The target was a DUF6894 family protein from Methylobacterium, or possibly one domain of it. The site of interest combined a helical surface with adjoining strands and loops, and the binder was a 122-residue nanobody. All structures and effects on binding reported here came from computation rather than experiment.

Target sequence: MPGWPGPSRPETVAVARYFFEIENGGLHRDDTGAECRDLDEVRAIAVRTLTGIAAEEAVLHDRHTIAVAVRDAAGTSVLDVTLTLTAAWSRRPEA

Starting nanobody: QVQLVESGGGVVQAGGSLRLSCAASGSGFKILEMAWYRQAPGNVRRLVAAIETLNGAINYEDSVRGRFTISRDNAENTVSLQMNSLKPEDTAIYYCNVFSINRRRYKISKSWGQGTQVTVSS

Folding the sequences together gives this model.
């Protein structure tokens, strides 16, 4: 689900900056980060990043793993998300 | 970097309508979500509506559901917000927000427009 709260909205106190490091065949560090209003937005960004990359790349491989590691400005790990596609033919296509 | 240009704001009577538009430009990125936020005087910026580009999923803040409609054009670089049945509490600066990823560096970005004023008079 997107990070929408239930019937009542959470109070927004202050945005904080989070750093989204992407693993996709190699580590891609994030030295810039993005401001997020809460942890629901952090999760939504991480998941949408993975699905966005997968939409363009996963169709090229029978096995594809993409991960996002999120940390706060203090360097503390906040969230780890992994997306894995594994495709196996029930009848092997001709090589 | 994505550059955003907003338009369509103005002054309108309660019950009226406005259409906001935001055009995104730049190269080398993939837009993953486009959204409208608003900021009333003395308050924080709050999400109004968002649309995901891959699946077209749309989310609205409860107070605008049924009155506001977010849409993208087929070119995928312009997002609009049709605002109907406007109320004085809709008065705010409206900001376009675009979430994108640089295709080569796999670097995420959230970009903001400059804001456009919407004023609803009674």
């Amino acid at each position: 689900m997107p990070g929408w709260p239930g019937p009542s909205r959470p109070e927004t106190v202050a945005v904080a900056r989070y750093f989204f490091e992407i693993e996709n065949g190699g580590l891609h560090r994030d030295d810039t980060g993005a401001e997020c209003r809460d942890l629901d937005e952090v999760r939504a960004i991480a998941v949408r990043t993975l699905t966005g990359i997968a939409a363009e790349e996963a169709v090229l491989h029978d096995r594809h793993t993409i991960a996002v590691a999120v940390r706060d400005a203090a360097g503390t790990s906040v969230l780890d998300v992994t997306l894995t596609l594994t495709a196996a033919w029930s009848r092997r296509p001709e090589a | 970097q994505v550059q955003l240009v907003e338009s369509g704001g103005g002054v309108v009577q309660a019950g009226g309508s406005l259409r906001l538009s935001c055009a995104a430009s730049g190269s080398g990125f993939k837009i993953l979500e486009m959204a409208w936020y608003r900021q009333a005087p003395g308050n924080v910026r709050r999400l109004v509506a968002a649309i995901e580009t891959l699946n077209g999923a749309i989310n609205y803040e409860d107070s605008v559901r049924g009155r506001f409609t977010i849409s993208r054009d087929n070119a995928e670089n312009t997002v609009s917000l049709q605002m109907n049945s406007l109320k004085p509490e809709d008065t705010a600066i409206y900001y376009c927000n675009v979430f994108s990823i640089n295709r080569r560096r796999y670097k995420i970005s959230k970009s903001w427009g400059q804001g456009t004023q919407v004023t609803v008079s009674s």

Residues were numbered sequentially along each chain, not by an antibody scheme. Each step changed the best nanobody so far, termed the parent sequence.

## Step 1: positions 52 and 108

With glutamate 52 to aspartate in CDR2 and isoleucine 108 to valine in CDR3, the binder was a predicted hit comparable to the parent sequence, which was retained. Although the pose shifted, Asp52 kept the salt bridge to target Arg48, and Val108 still rested against target Phe20 and Thr49. Both shorter side chains preserved the original chemistry.

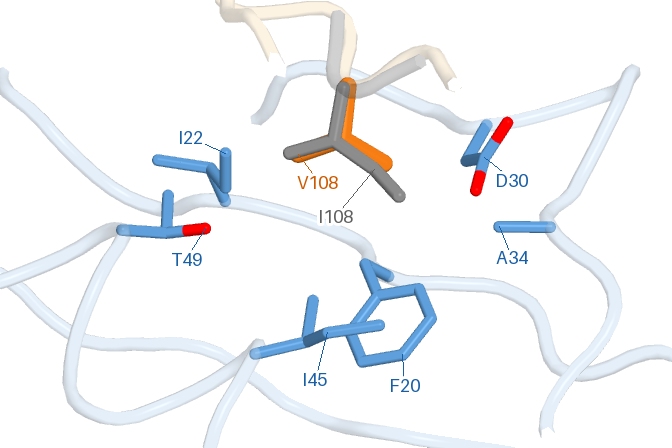
Isoleucine 108 to valine near target Phe20 and Thr49, with the old side chain gray, the new one orange and target residues blue. Throughout, dashed lines are the polar contacts of just the one model drawn; the description keeps to bonds found in a majority of the models.

## Step 2: position 110

Incorporating lysine 110 to histidine in CDR3 sharply reduced predicted affinity. Lys110 had formed a salt bridge with target Glu41, hydrogen-bonded to the Glu35 backbone and lain against Ile45. The variant could not be placed reliably, perhaps because a rigid ring fitted poorly where a flexible chain had passed.

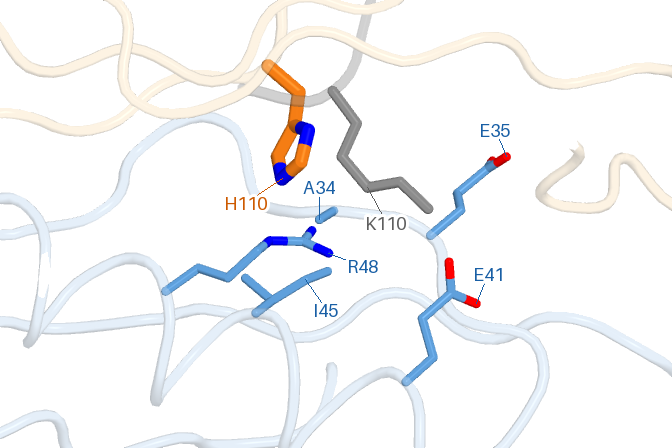
Lysine 110 to histidine, with target Glu35, Glu41 and Ile45.

## Step 3: position 103

Changing arginine 103 to lysine in CDR3 was predicted to leave binding essentially unchanged, and was not adopted. The salt bridge to target Glu56 dwindled to a glancing contact. Either that pairing mattered little here, or a nearby positive charge sufficed.

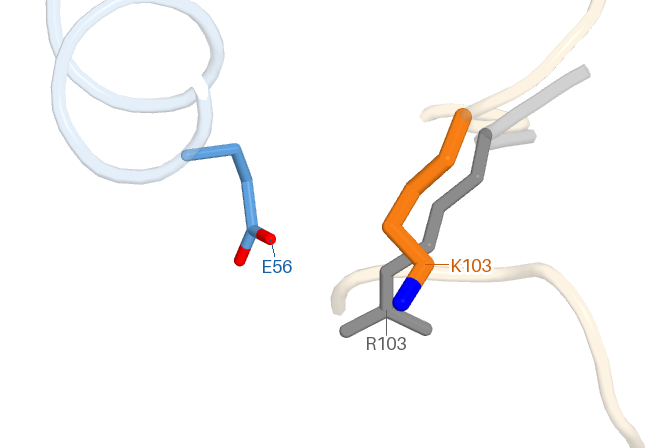
Arginine 103 to lysine, with target Glu56.

## Step 4: position 33

The binder with glutamate 33 to isoleucine in CDR1 was a weaker predicted hit than the parent sequence. Glu33 had lain against target Arg48 and paired with its charge, which a hydrocarbon side chain could not do. The variant's binding mode remained uncertain.

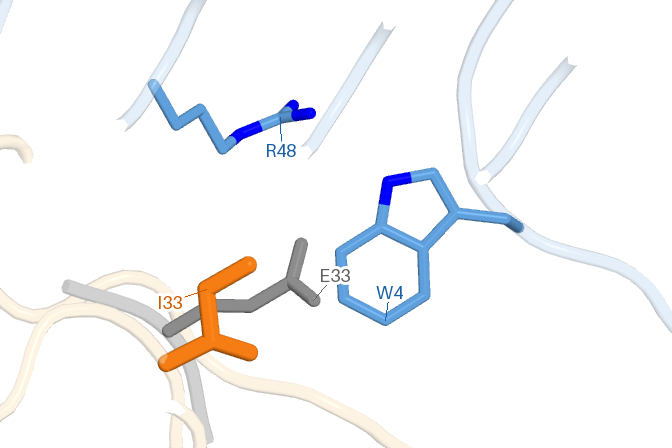
Glutamate 33 to isoleucine, with target Trp4 and Arg48.

## Step 5: positions 108 and 110

Combining isoleucine 108 to valine with lysine 110 to proline greatly lowered expected affinity, and no dependable pose emerged. Valine had been tolerated in step 1, making proline the likelier cause. It removed the charge facing target Glu41 and could have distorted the backbone beside Glu35.

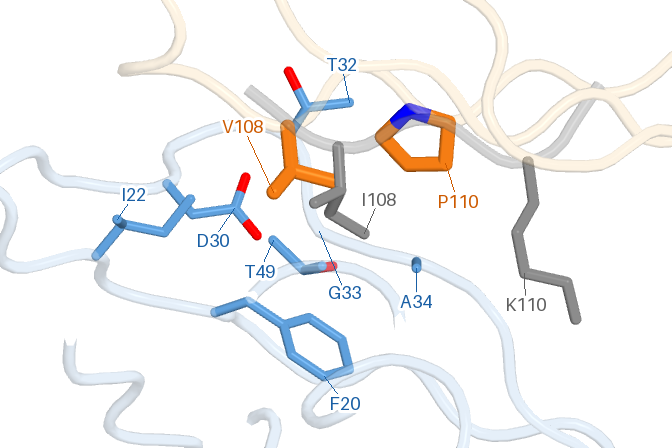
Isoleucine 108 to valine and lysine 110 to proline, with target Phe20, Ala34 and Thr49.

## Step 6: position 59

Asparagine 59 to aspartate in CDR2 left modelled binding about the same, and the parent sequence stood. Neither residue contacted the target consistently, so the added charge apparently had little to act on.

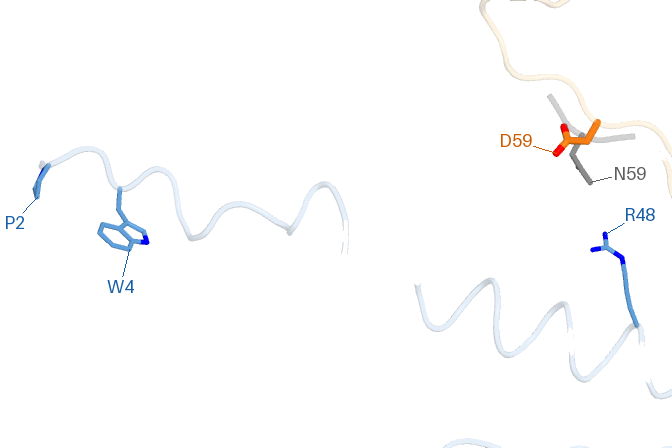
Asparagine 59 to aspartate, with target Pro2, Trp4 and Arg48.

## Step 7: position 108

With isoleucine 108 to serine, the binder was a far weaker predicted hit and lacked a well-defined pose. Ile108 had packed against target Phe20 and Thr49. Given the tolerance of valine, this patch seemed to need a nonpolar side chain, which small, polar serine did not provide.

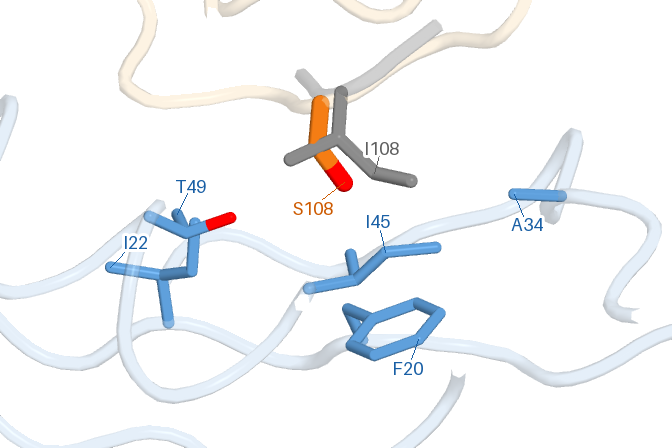
Isoleucine 108 to serine, with target Phe20, Ile22, Ile45 and Thr49.

## Step 8: positions 99 and 106

Incorporating phenylalanine 99 to histidine and tyrosine 106 to glutamate, both in CDR3, raised predicted affinity, and this variant became the parent sequence. His99 preserved the packing against target Ile45 and Arg48 while adding hydrogen bonds to Arg48 and Thr49, as a polar ring can.

Glu106 retained contact with target His28 but gave up tyrosine's packing on Ile22 and Ile53 and its hydrogen bonds to Asn24 and Glu57. Binder Arg105 meanwhile settled against Ile53 and Glu57. Neither change was tested alone, so the gain belonged to the pair.

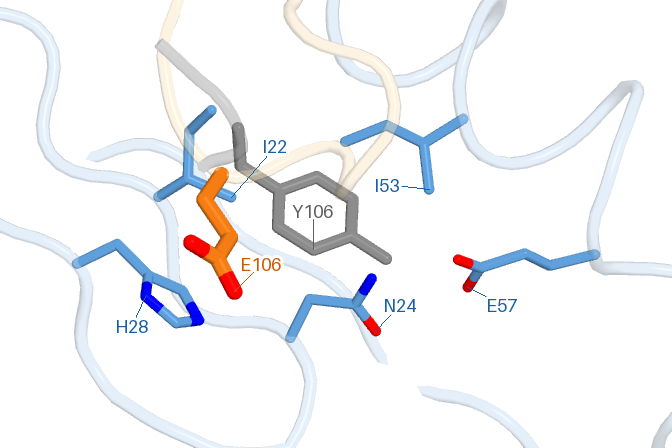
Tyrosine 106 to glutamate, with target Ile22, Asn24, His28, Ile53 and Glu57.

## Step 9: position 32

Leucine 32 to aspartate in CDR1 was predicted to give a much poorer binder, with no trustworthy pose. Leu32 had packed against target Arg48. Although aspartate offered a complementary charge, the position probably required nonpolar contact, and burying a carboxylate is costly.

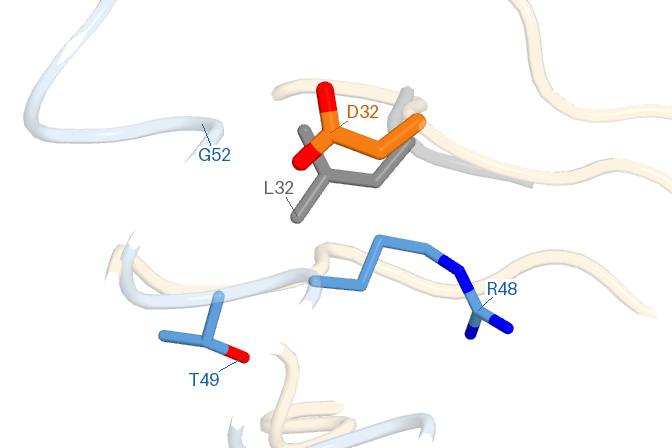
Leucine 32 to aspartate, laid onto the earlier pose, with target Arg48, Thr49 and Gly52.

## Step 10: position 107

The binder with lysine 107 to threonine in CDR3 was a comparable predicted hit, and the change was not kept. Threonine lost the hydrogen bond to target Thr32 and only grazed Ile22 and Arg29. A restored salt bridge between binder Arg103 and target Glu56 may have offset such losses.

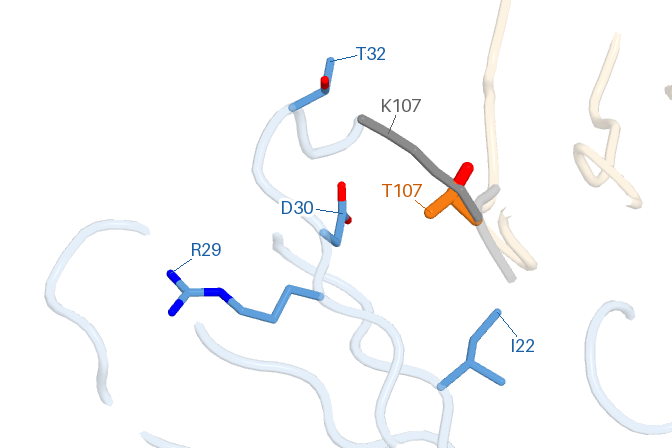
Lysine 107 to threonine, with target Ile22, Arg29 and Thr32.

## Step 11: position 101

Introducing isoleucine 101 to leucine in CDR3 boosted computed affinity and was carried forward. Isoleucine had packed on target Ile53, whereas leucine also reached Thr49. Branching farther from the backbone plausibly fitted this helical surface better. Binder Arg103 also replaced Arg105 against Ile53.

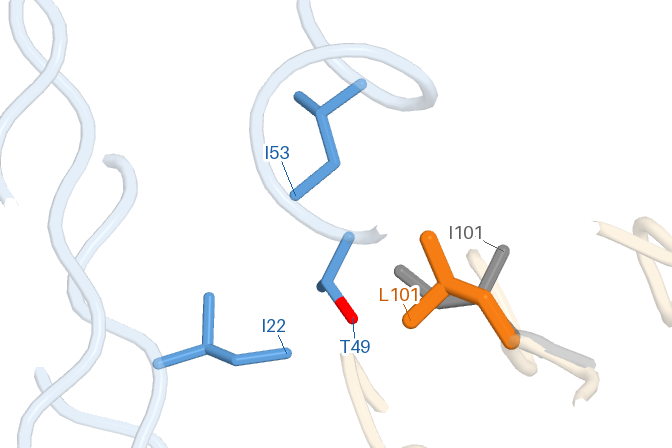
Isoleucine 101 to leucine, with target Ile22, Thr49 and Ile53.

## Step 12: position 52

Glutamate 52 to aspartate, now alone, was predicted to weaken binding severely, and the variant found no reliable pose. Glu52 had formed a salt bridge with target Arg48. Shorter reach might have mattered more in this parent sequence than in step 1, but the contacts did not explain the difference.

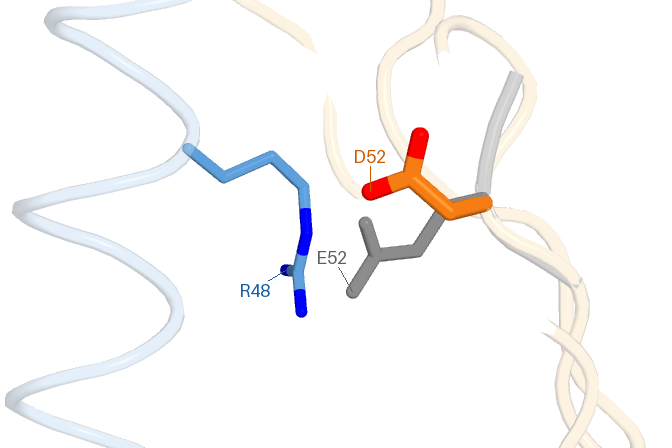
Glutamate 52 to aspartate, laid onto the earlier pose, with target Arg48.

## Step 13: positions 52 and 106

With glutamate 52 to aspartate and glutamate 106 to tyrosine, the binder was a weaker predicted hit than the parent sequence. Asp52 held its salt bridge to target Arg48. Tyr106 regained target Ile53 and replaced a like-charge approach to Glu57 with a hydrogen bond.

However, binder Arg103 lost target Ile53 and Glu57, and binder Leu101 lost Thr49, suggesting competition within CDR3. The decline was milder than in step 12, so tyrosine could not simply be blamed.

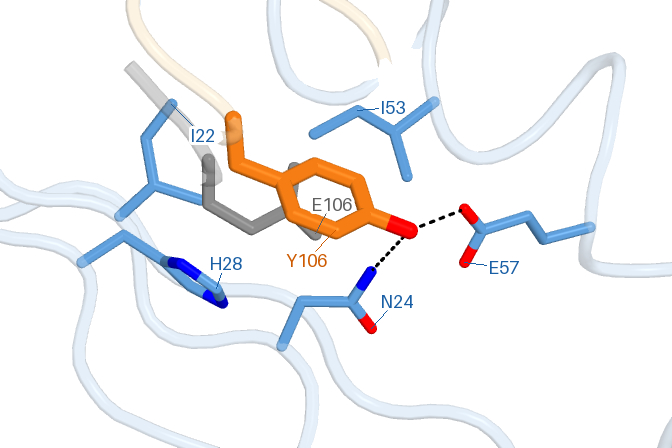
Glutamate 106 to tyrosine, with target Ile22, Asn24, His28, Ile53 and Glu57.

## Step 14: positions 33 and 99

Incorporating glutamate 33 to isoleucine and histidine 99 to lysine cut predicted affinity steeply and left the pose unresolved. Both original residues had engaged target Arg48. Together the changes removed an acidic partner and probably brought a repelling charge close, although their separate shares were unknown.

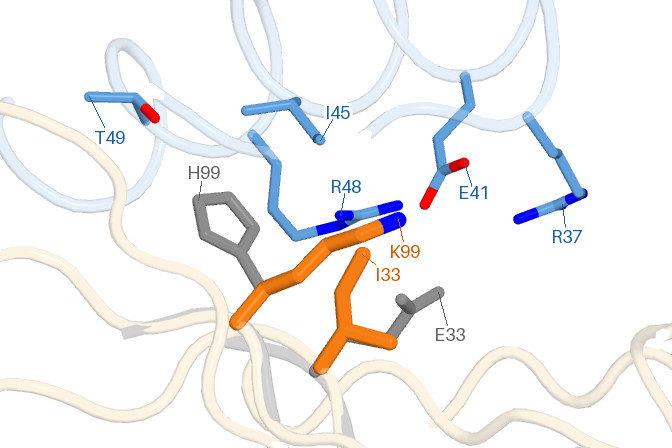
Histidine 99 to lysine and glutamate 33 to isoleucine, laid onto the earlier pose, with target Ile45, Arg48 and Thr49.

## Step 15: position 103

Arginine 103 to leucine was expected to make a poorer binder. In this parent sequence, arginine lay across target Ile53 and formed salt bridges with Glu56 and Glu57, whereas leucine merely brushed Glu56. With lysine tolerated earlier, this suggested a preference for a long, positive side chain.

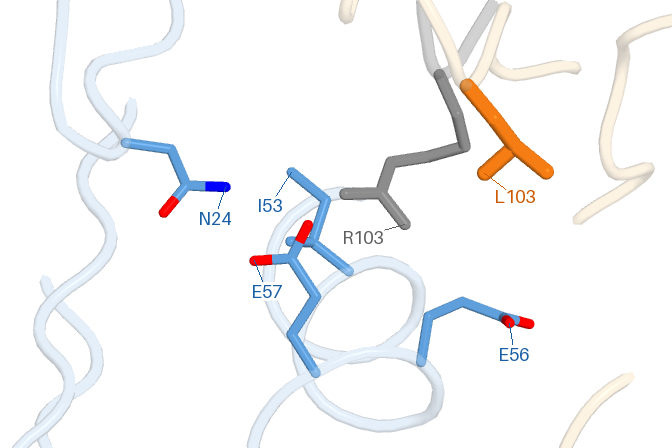
Arginine 103 to leucine, with target Ile53, Glu56 and Glu57.

## Step 16: positions 106 and 107

The binder with glutamate 106 to tyrosine and lysine 107 to proline was a far weaker predicted hit. Pro107 took over target Ile22 and His28 from residue 106, leaving Tyr106 scarcely in contact with Thr32. Lysine's bonds to target Asp31 and Thr32 disappeared. The loop appeared to have slipped out of register, plausibly through proline's backbone constraint.

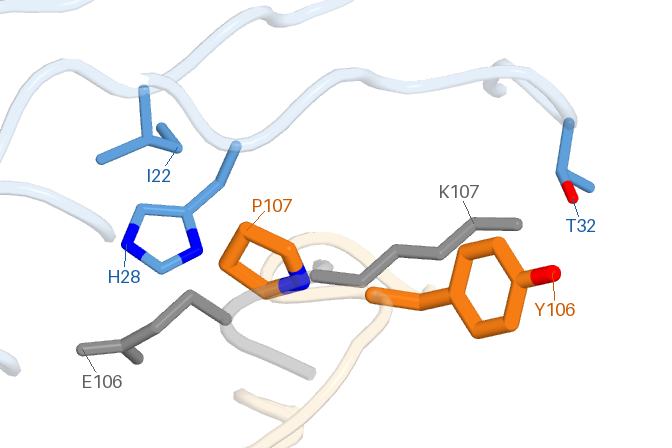
Glutamate 106 to tyrosine and lysine 107 to proline, with the old binder laid onto the new pose beside target Ile22, His28 and Thr32.

## Step 17: position 110

Introducing lysine 110 to tryptophan strongly reduced modelled affinity, and no convincing pose remained. Lysine had fitted against target Ala34 and Ile45 while pairing with Glu41. Like histidine, the bulky indole may have been too rigid for that space.

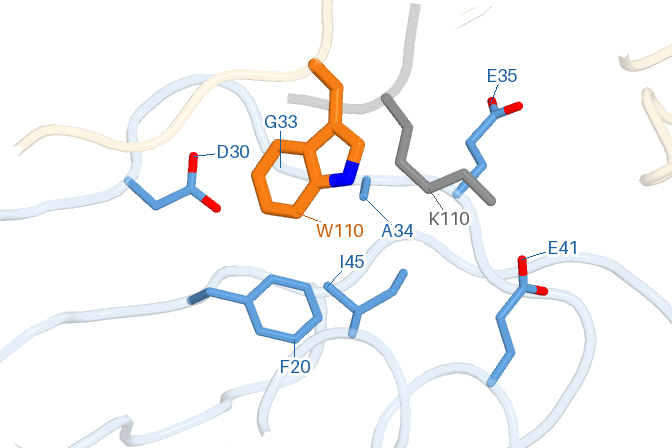
Lysine 110 to tryptophan, with target Ala34, Glu35, Glu41 and Ile45.

## Step 18: position 103

Arginine 103 to phenylalanine was predicted to leave a much poorer binder. The ring packed against target Ile53 and Glu56 but could not form salt bridges, and binder Leu101 again lost target Thr49. Packing alone apparently could not replace charge beside these glutamates.

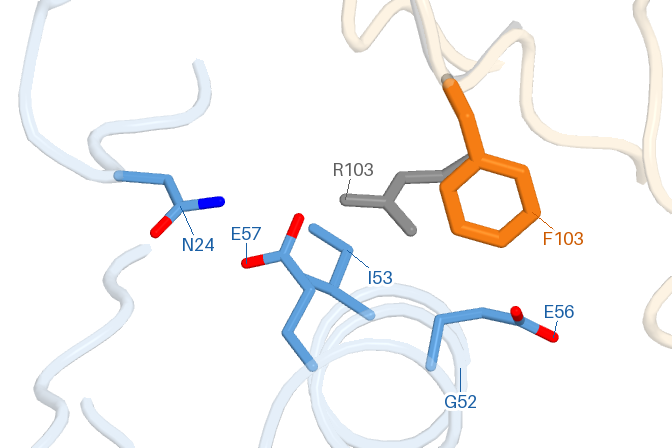
Arginine 103 to phenylalanine, with target Ile53, Glu56 and Glu57.

## Step 19: position 110

With lysine 110 to serine, the binder was a stronger predicted hit, and the change was kept. Serine gave up the salt bridge to target Glu41 but escaped lysine's like-charge approach to Arg37. It sat against Ala34 and Glu35 and hydrogen-bonded to the Glu35 backbone.

Binder Glu33 gained a salt bridge to target Arg37, despite approaching Glu41, and binder Leu32 reached Ile45. The earlier losses at position 110 therefore probably reflected shape more than missing charge.

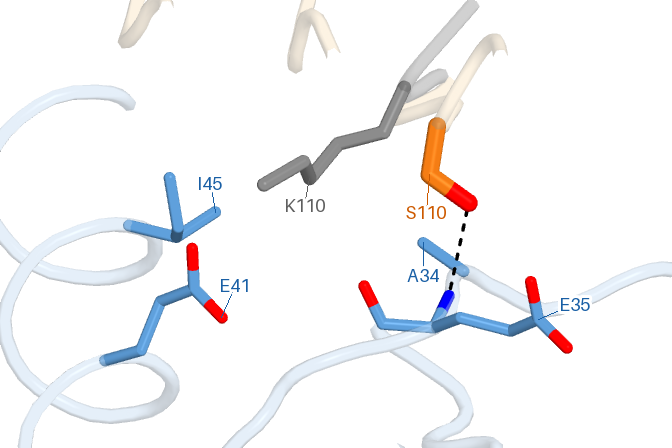
Lysine 110 to serine, with target Ala34, Glu35, Glu41 and Ile45.

## The resulting design

The best design carried phenylalanine 99 to histidine, isoleucine 101 to leucine, tyrosine 106 to glutamate and lysine 110 to serine. It was predicted to bind far better than the starting nanobody, through a confidently modelled interface.

Final sequence: QVQLVESGGGVVQAGGSLRLSCAASGSGFKILEMAWYRQAPGNVRRLVAAIETLNGAINYEDSVRGRFTISRDNAENTVSLQMNSLKPEDTAIYYCNVHSLNRRREKISSSWGQGTQVTVSS

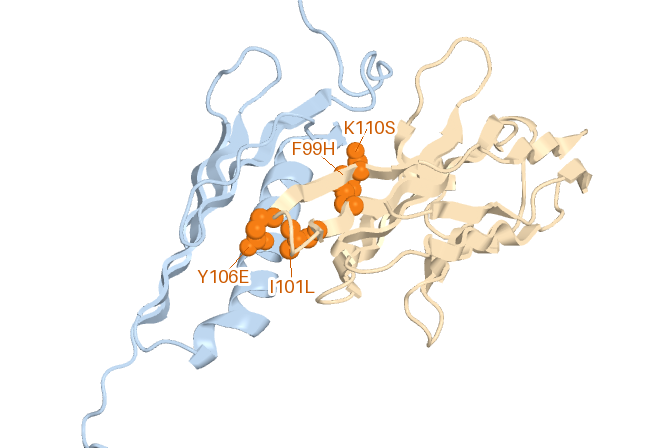
The final complex, with the target pale blue, the binder pale orange and side chains differing from the start as orange spheres.

The predictions favored nonpolar side chains along the target's helix and adjoining strand: Leu32 against Ile45 and Arg48, Leu101 against Thr49, and Ile108 against Phe20, Ile22, Ile45 and Thr49. Around this core they favored complementary charges, with binder Glu52 facing Arg48, Glu33 facing Arg37, and Arg103 facing Glu56 and Glu57.

At the backbone of target Glu35, small, polar Ser110 was preferred, and binder His99 also ended up hydrogen-bonded there. His99 and Glu106, the latter beside target Asn24 and His28, were supported only as a pair. Binder position 59 tolerated aspartate, and position 107 threonine.

The predictions disfavored small polar replacements at binder positions 32 and 108, nonpolar ones at 33 and 103, and rings at 110. Proline at 107 or 110 and lysine at 99 were suspect, though tested only in combination, and shortening Glu52 was costly once CDR3 had been remodelled.